Target, a GIY-YIG nuclease family protein from Oscillospiraceae: MARTEHQKELLAAYRERPITGAVCAVTDTVSGRTLLLASPNPAGQRNRFQFAVSTDMPLHPAMAADWRAHGGAAFTFTQLETLEKKPDQTDRQFQEELELLRDIWRERLAAEGKEFYR

Starting minibinder: MSDRELFERFLAHISRRLSEGEISIRKAIRRVEKFIRYLENQENEDPEEAEEVMRALFVLLAILKAAAN

Predicted complex (target, then binder):
Amino acid sequence: MARTEHQKELLAAYRERPITGAVCAVTDTVSGRTLLLASPNPAGQRNRFQFAVSTDMPLHPAMAADWRAHGGAAFTFTQLETLEKKPDQTDRQFQEELELLRDIWRERLAAEGKEFYR
Amino acid sequence: MSDRELFERFLAHISRRLSEGEISIRKAIRRVEKFIRYLENQENEDPEEAEEVMRALFVLLAILKAAAN
Repeated sequence: MARTEHQKELLAAYRERPITGAVCAVTDTVSGRTLLLASPNPAGQRNRFQFAVSTDMPLHPAMAADWRAHGGAAFTFTQLETLEKKPDQTDRQFQEELELLRDIWRERLAAEGKEFYR
Repeated sequence: MSDRELFERFLAHISRRLSEGEISIRKAIRRVEKFIRYLENQENEDPEEAEEVMRALFVLLAILKAAAN
């Protein structure tokens, strides 16, 4: 009985674990230009960035000139802020909240003089 | 971006670099191998599409290896 209740608790906790998104930044450390991404799956987004570097294919076409001039290794991937999806949010609502957070970060970084790829 | 869209961009990128002499066939082979590893290590939202792209990558790999002789 105790083992079965523990197993049920573990399965419930696993199924209820929070989904964590992030506002991510891919920055050319030479130029300082940044691409901001509202990512509901930051681990997947990081994997896409690592693929771009490893194959020397710019992550985004707007980065192509800087990528050619400075190399993919000059770019960094960071998470600026994480956001947990609430149980009562739809995927669309969560994406919209991440986009609002990204827009807030864009305004903040622009006020600091940052430039953006798009 | 779907795996198919990523493959199309990758193919265009590699083809352009090869035609312009910016990469060797050997380097192109290594890039294809990296794409295969990427697909093997990610969670696939559409496993049928990922398998389709994997098959295309193995065909591309065979073509490039033959050309490297």

Nothing here was measured; all structures and effects on binding are computed predictions.

## Step 1: F10N, R31Q, F35I, Y38Q

Q: True or false: F10N, R31Q, F35I and Y38Q together would cost some binding.

A: True, a large loss is predicted, so the starting design remains the running best. Binder F10 in helix 1 and F35 and Y38 in helix 2 surround target F51, while R31 hydrogen-bonds to the target's T55 backbone. The variant cannot be placed reliably, plausibly because the smaller side chains dismantle that aromatic cluster.

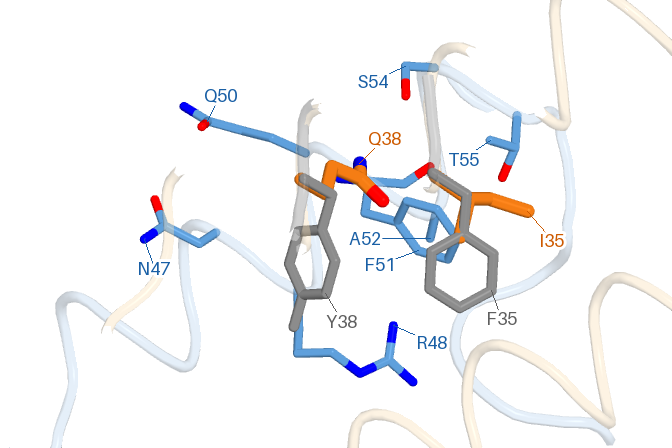
Y38Q and F35I are overlaid on the earlier pose, with old side chains gray, new ones orange and target residues, including N47, R48 and F51, blue. The close-ups each come from a single predicted structure, whose polar contacts are dashed; a bond that most other predictions lack is treated as absent in the text.

## Step 2: A56L

Q: Does A56L favor or disfavor binding?

A: It favors predicted binding and joins the running best. Neither side chain at this helix 3 position makes lasting target contact, so any effect is probably indirect. Elsewhere, binder Y38 gains a hydrogen bond to target R48, while binder R9 escapes that residue's like charge but loses its bond to the target's P58 backbone.

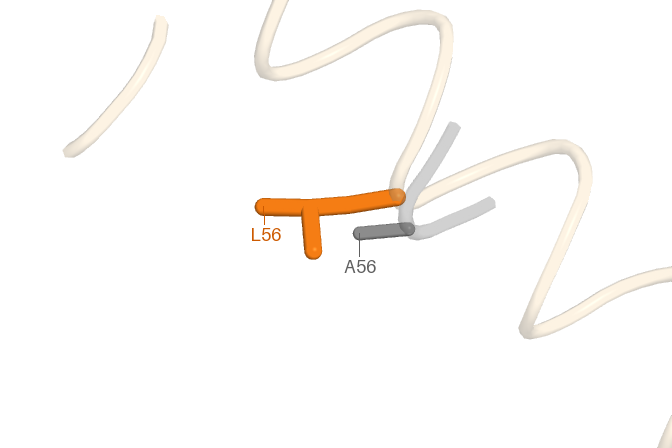
A56L is shown with no target residue near enough to draw.

## Step 3: E8D, R9Y, K27T

Q: What do E8D, R9Y and K27T do to the strength of the complex?

A: They are predicted to strengthen it, and all carry forward. In helix 1, R9 rests only on target P61, whereas Y9 also covers M57 and hydrogen-bonds to the P58 backbone. Binder R17 gains a bond to the target's D56 backbone. Binder positions 8 and 27 make no consistent contact, so tyrosine's fit against this nonpolar loop is a plausible cause, though it is not isolated.

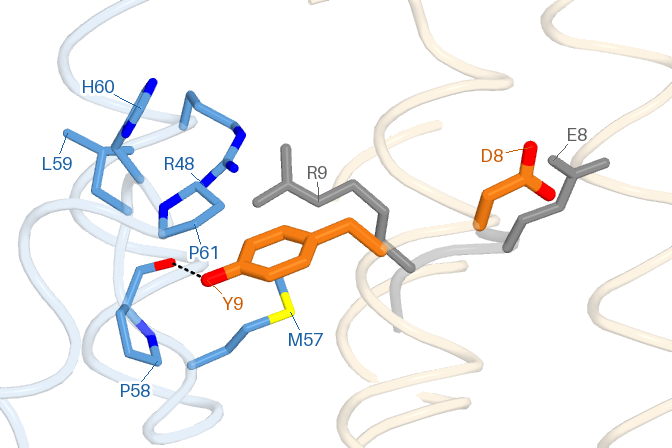
R9Y and E8D appear with target R48 and M57 through P61.

## Step 4: L6T, F10R, R16E, R17K

Q: Would you expect L6T, F10R, R16E and R17K to destabilize the complex?

A: Yes, severe destabilization is predicted. In the running best, helix 1 sets L6 against target R48 and F51, F10 against target F51 and M57, and R17 in a salt bridge with target D56. The variant has no dependable binding mode. Losing hydrophobic packing may outweigh any relief of repulsion between binder R16 and target R68.

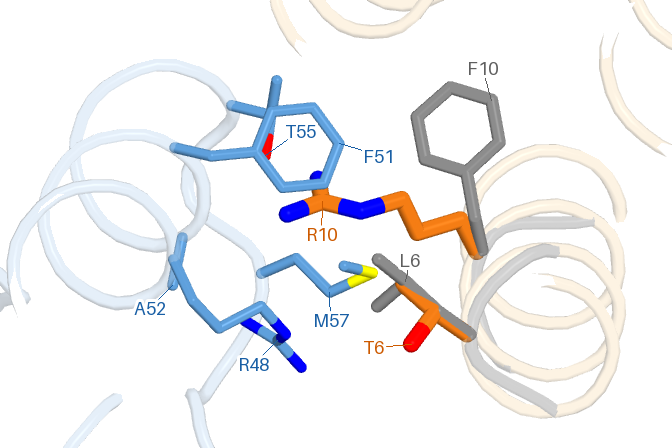
F10R and L6T are overlaid on the earlier pose beside target R48, F51 and M57.

## Step 5: Y9Q, F10M, R17M

Q: Could Y9Q, F10M and R17M boost affinity?

A: No, computed binding drops sharply. Binder M10 still lies against target F51 and M57, but Q9 gives up tyrosine's loop packing and backbone bond. Uncharged M17 loses both the salt bridge and the hydrogen bond to target D56. Any of these helix 1 changes could contribute.

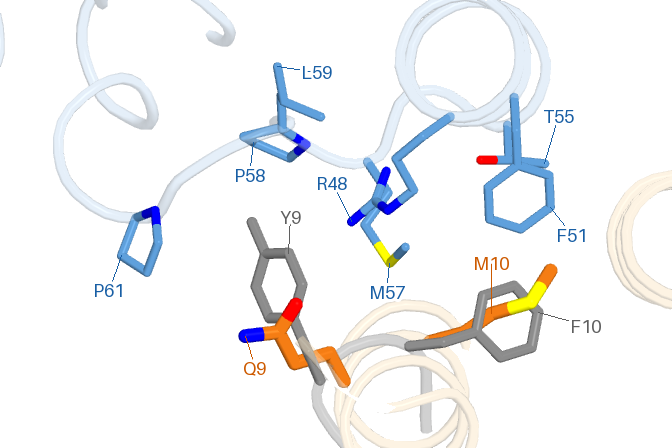
Y9Q and F10M appear with target F51, M57, P58 and P61.

## Step 6: M1R, F10Y, Y38F

Q: Are M1R, F10Y and Y38F worth making?

A: Probably not; binding is predicted to fall steeply. Beforehand, binder M1 only grazes target R48, while F10 and Y38 both meet target F51. An added hydroxyl at position 10 may suit that nonpolar site poorly, but the variant's placement is too uncertain to tell.

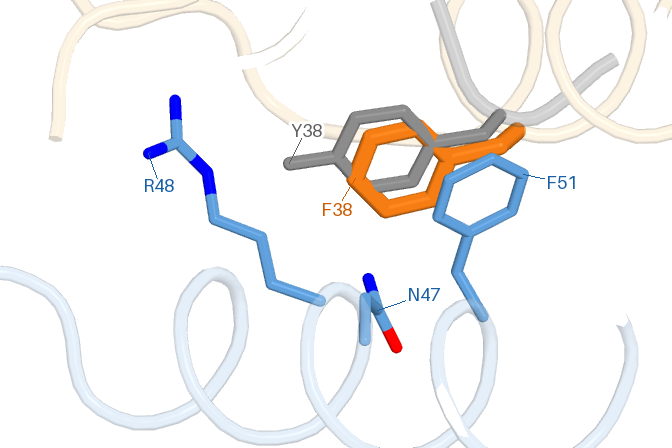
Y38F is shown with target N47, R48 and F51.

## Step 7: Y9M, R17H, K34Y

Q: True or false: Y9M, R17H and K34Y would cost some binding.

A: True, a loss is predicted. In helix 2, Y34 reaches target F51 and still hydrogen-bonds to S54. However, binder M9 merely brushes target M57, H17 lets go of target D56, and binder F10 and Y38 lose some packing. The new aromatic contact apparently cannot repay these losses.

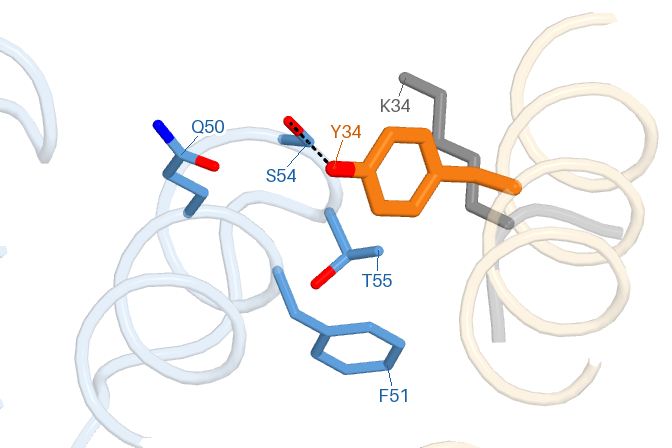
K34Y is shown with target F51, S54 and T55.

## Step 8: L6Q, H13F, R31H, Q42S

Q: Do L6Q, H13F, R31H and Q42S favor or disfavor binding?

A: They strongly disfavor modelled binding. Polar Q6 loses leucine's contact with target F51, and loop residue S42 loses a faint touch on target G44 and N47. Binder F13 and H31 still pack, but give up hydrogen bonds to the target backbone at D56 and T55, respectively. Packing alone may be a poor substitute for those bonds.

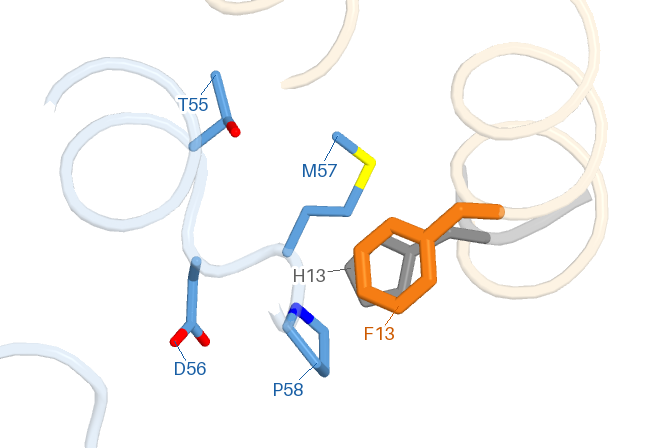
H13F appears beside target T55 through P58.

## Step 9: L6D

Q: What does L6D do to the strength of the complex?

A: It is predicted to weaken it greatly. Binder D6 forms a salt bridge with target R48 but loses leucine's packing against R48 and F51. This lone change suggests that hydrophobic coverage here is worth more than a charge pair, perhaps because aspartate is costly to strip of water.

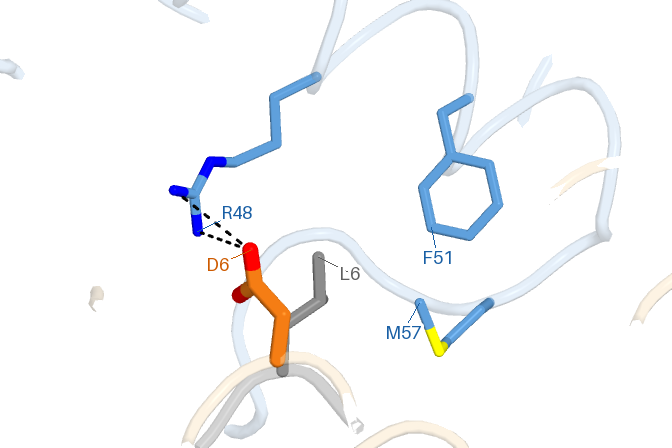
L6D is shown with target R48, F51 and M57.

## Step 10: F35I

Q: Would you expect F35I to destabilize the complex?

A: Yes, the computed complex is far less stable. Binder F35 presses on target F51 from helix 2, and with I35 no convincing arrangement emerges. Hydrophobicity alone seems insufficient: branched isoleucine lacks the ring's reach and flat face.

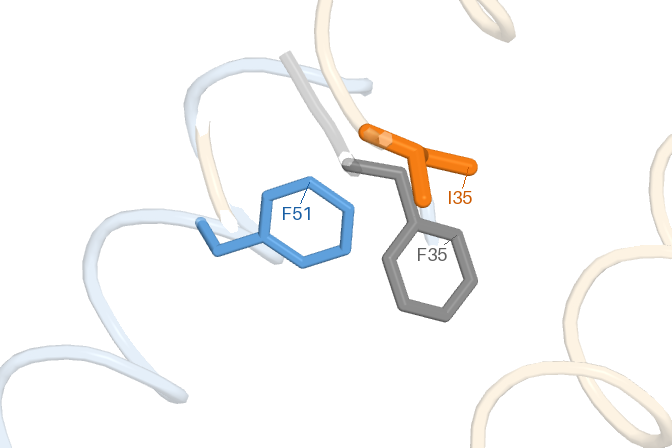
F35I is shown with target F51.

## Step 11: L6F, Y9I, E22M, Y38F

Q: Could L6F, Y9I, E22M and Y38F boost affinity?

A: Yes, predicted binding rises, and all four enter the running best. Binder F6 keeps target R48 and F51 and adds M57 and L59, while F38 preserves tyrosine's packing. Binder I9 holds only target P61, and M22 loses a marginal contact with target R68. Binder M1 settles against target Q45, R48 and L59, although binder R17 and K34 lose polar bonds. Broader nonpolar packing may explain the gain, but no single change can be credited.

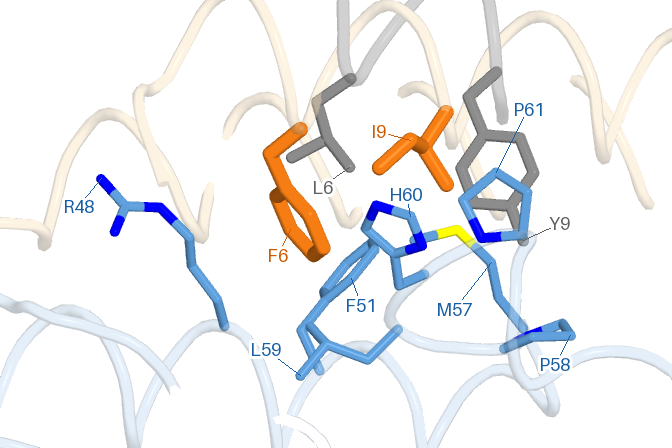
Y9I and L6F appear with target R48, F51, M57, L59 and P61.

## Step 12: F10R

Q: Is F10R worth making on its own?

A: Probably not; a large fall in binding is expected. Binder R10 still meets target F51 and M57 and adds backbone bonds to P58 and L59. Yet binder F6 loses target M57, and binder Q42 loses target G44. Burying a charge among nonpolar groups probably costs more than the new bonds return.

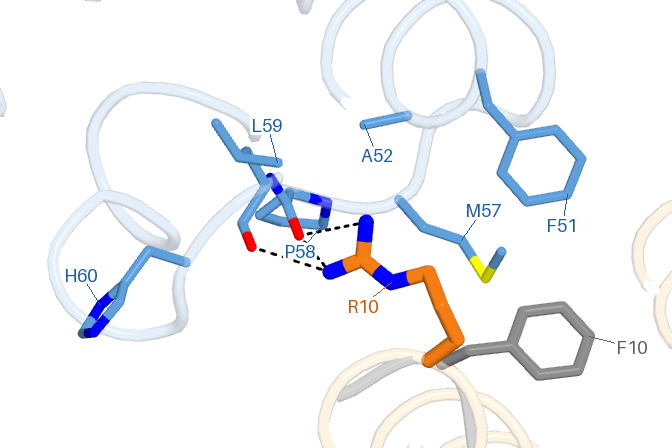
F10R is shown with target F51, M57, P58 and L59.

## Step 13: M1I, D3E, R31T, K34T

Q: True or false: M1I, D3E, R31T and K34T would cost some binding.

A: True, and the predicted loss is large. Binder E3 preserves the salt bridge to target R48, but I1 retains only a backbone bond to it. In helix 2, T31 loses its hydrogen bond to target T55 and T34 its packing there. Threonine may be too short to replace arginine and lysine.

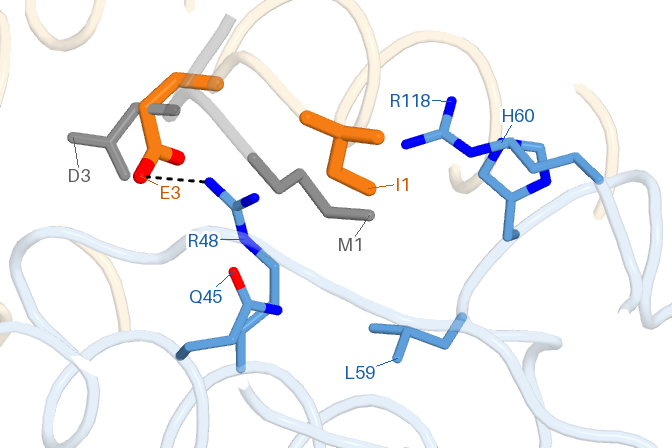
M1I and D3E appear with target Q45, R48 and L59.

## Step 14: D3G, E5T, F6W, I9V

Q: Do D3G, E5T, F6W and I9V favor or disfavor binding?

A: They heavily disfavor computed binding. Binder G3 drops the salt bridge to target R48, and W6 misses target L59. Binder V9 keeps target P61, and position 5 has little contact to lose. Binder F10 also leaves target F51, so tryptophan may crowd its neighbors, while glycine could loosen helix 1.

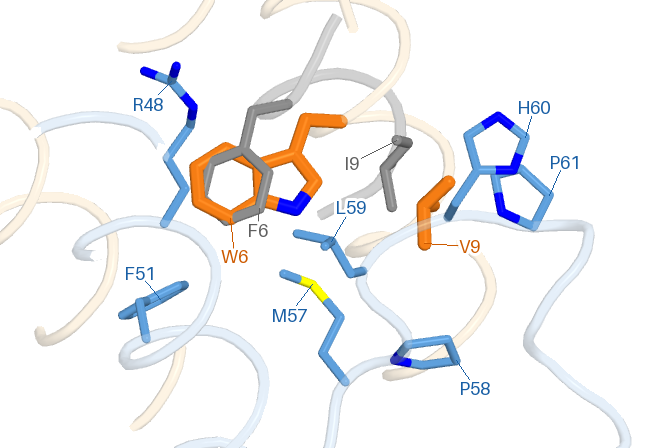
F6W and I9V appear with target R48, F51, L59 and P61.

## Step 15: F6Y, F10W, K34R, E43D

Q: What do F6Y, F10W, K34R and E43D do to the strength of the complex?

A: They weaken it greatly in the prediction. In the running best, F6, F10 and K34 all meet target F51, and loop residue E43 pairs with the target's R17. The variant yields no trustworthy contacts, but enlarging several side chains around one target ring may overfill the site.

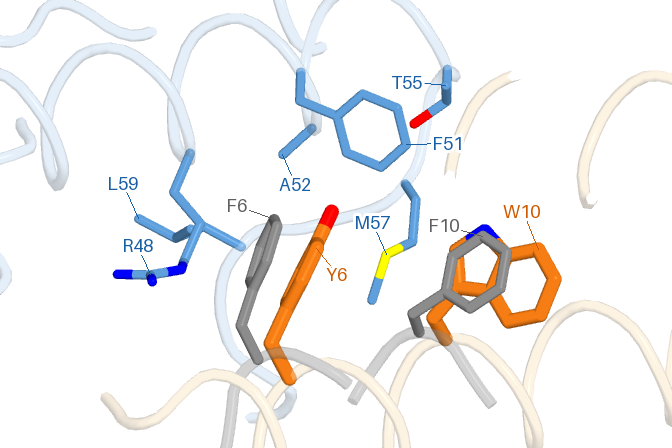
F6Y and F10W appear with target R48, F51, M57 and L59.

## Step 16: Q42E

Q: Would you expect Q42E to destabilize the complex?

A: Yes, modelled stability falls. Binder loop residue Q42 hydrogen-bonds to target N47 and the G44 backbone. Glutamate lacks the amide's donor group and instead pairs with target R48, while binder M1 loses its packing on R48 and L59. The new salt bridge seems to displace better contacts.

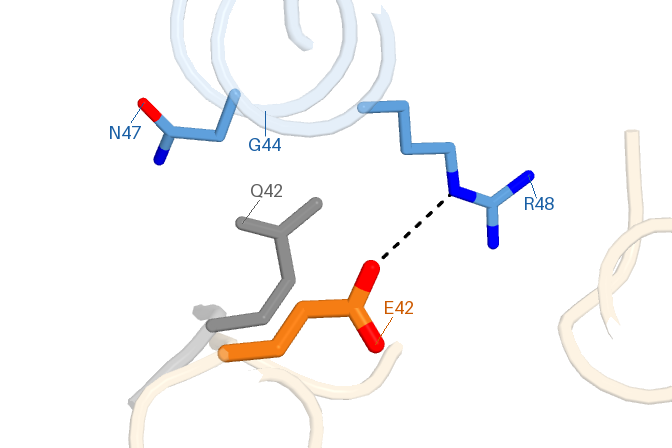
Q42E is shown with target G44, N47 and R48.

## Step 17: H13K

Q: Could H13K boost affinity?

A: No, binding is expected to be much weaker. Binder H13 lies against target M57 from helix 1, and the lysine variant cannot be positioned with confidence. A compact, mostly neutral ring probably suits methionine better than a flexible, charged chain.

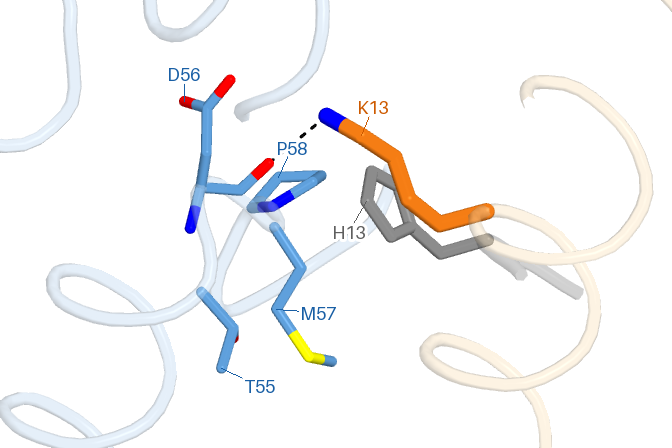
H13K appears beside target T55 through P58.

## Step 18: E5D, I9F, R31N

Q: Are E5D, I9F and R31N worth making?

A: Probably not; predicted binding declines. Binder F9 spreads over target M57, P58, H60 and P61, and D5 loses only a glancing contact. However, shorter N31 loses the bond to the target's T55 backbone, and binder M1 loses much of its hold. These losses may outweigh the added packing.

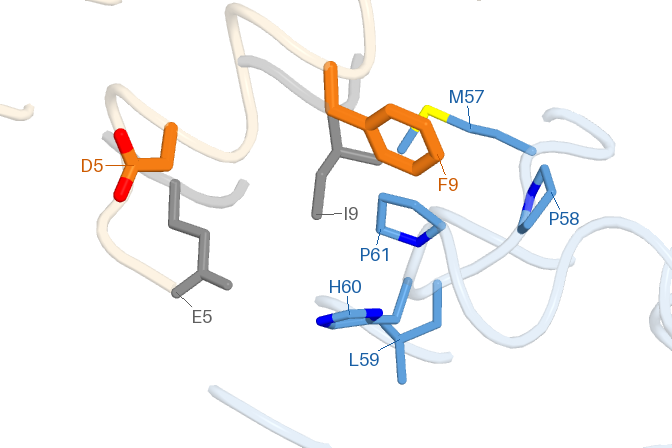
I9F and E5D appear with target M57 through P61.

## What the predictions favor

The overall best design carries A56L, E8D, K27T, L6F, E22M, Y38F and R9I, the last by way of tyrosine. It is predicted to bind far better than the start, with a confidently modelled interface.

Final sequence: MSDREFFDIFLAHISRRLSEGMISIRTAIRRVEKFIRFLENQENEDPEEAEEVMRLLFVLLAILKAAAN

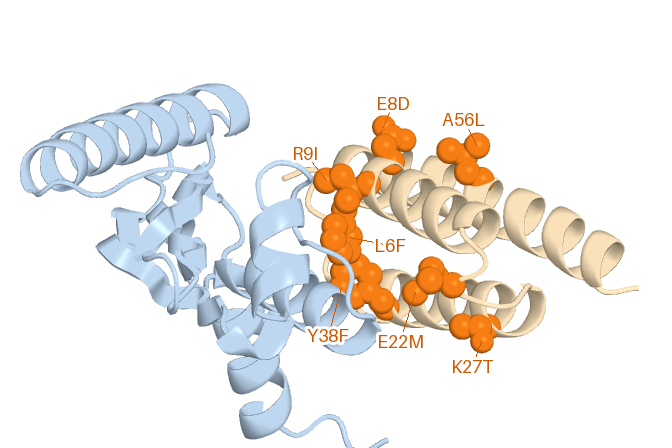
The final complex shows the target in pale blue and the binder in pale orange, with side chains that differ from the start as orange spheres.

The predictions favor phenylalanines at binder positions 6, 10, 35 and 38, enclosing target F51 and extending to R48, M57 and L59. Beside them, binder H13 offers a compact ring to target M57, and I9 covers target P61 with nonpolar surface.

At the rim, the favored design uses long R31 and the Q42 amide to bond to the target backbone, M1 and K34 to add packing, and acidic D3, E43 and E45 to pair with target arginines.

The clearest things to avoid are aspartate at binder position 6, arginine at 10, lysine at 13, isoleucine at 35 and glutamate at 42. Larger rings at 6 and 10 and shorter side chains at 31 also fare poorly, though only tried alongside other changes. In these predictions, a new salt bridge or hydrogen bond does not make up for disturbing the packing around target F51.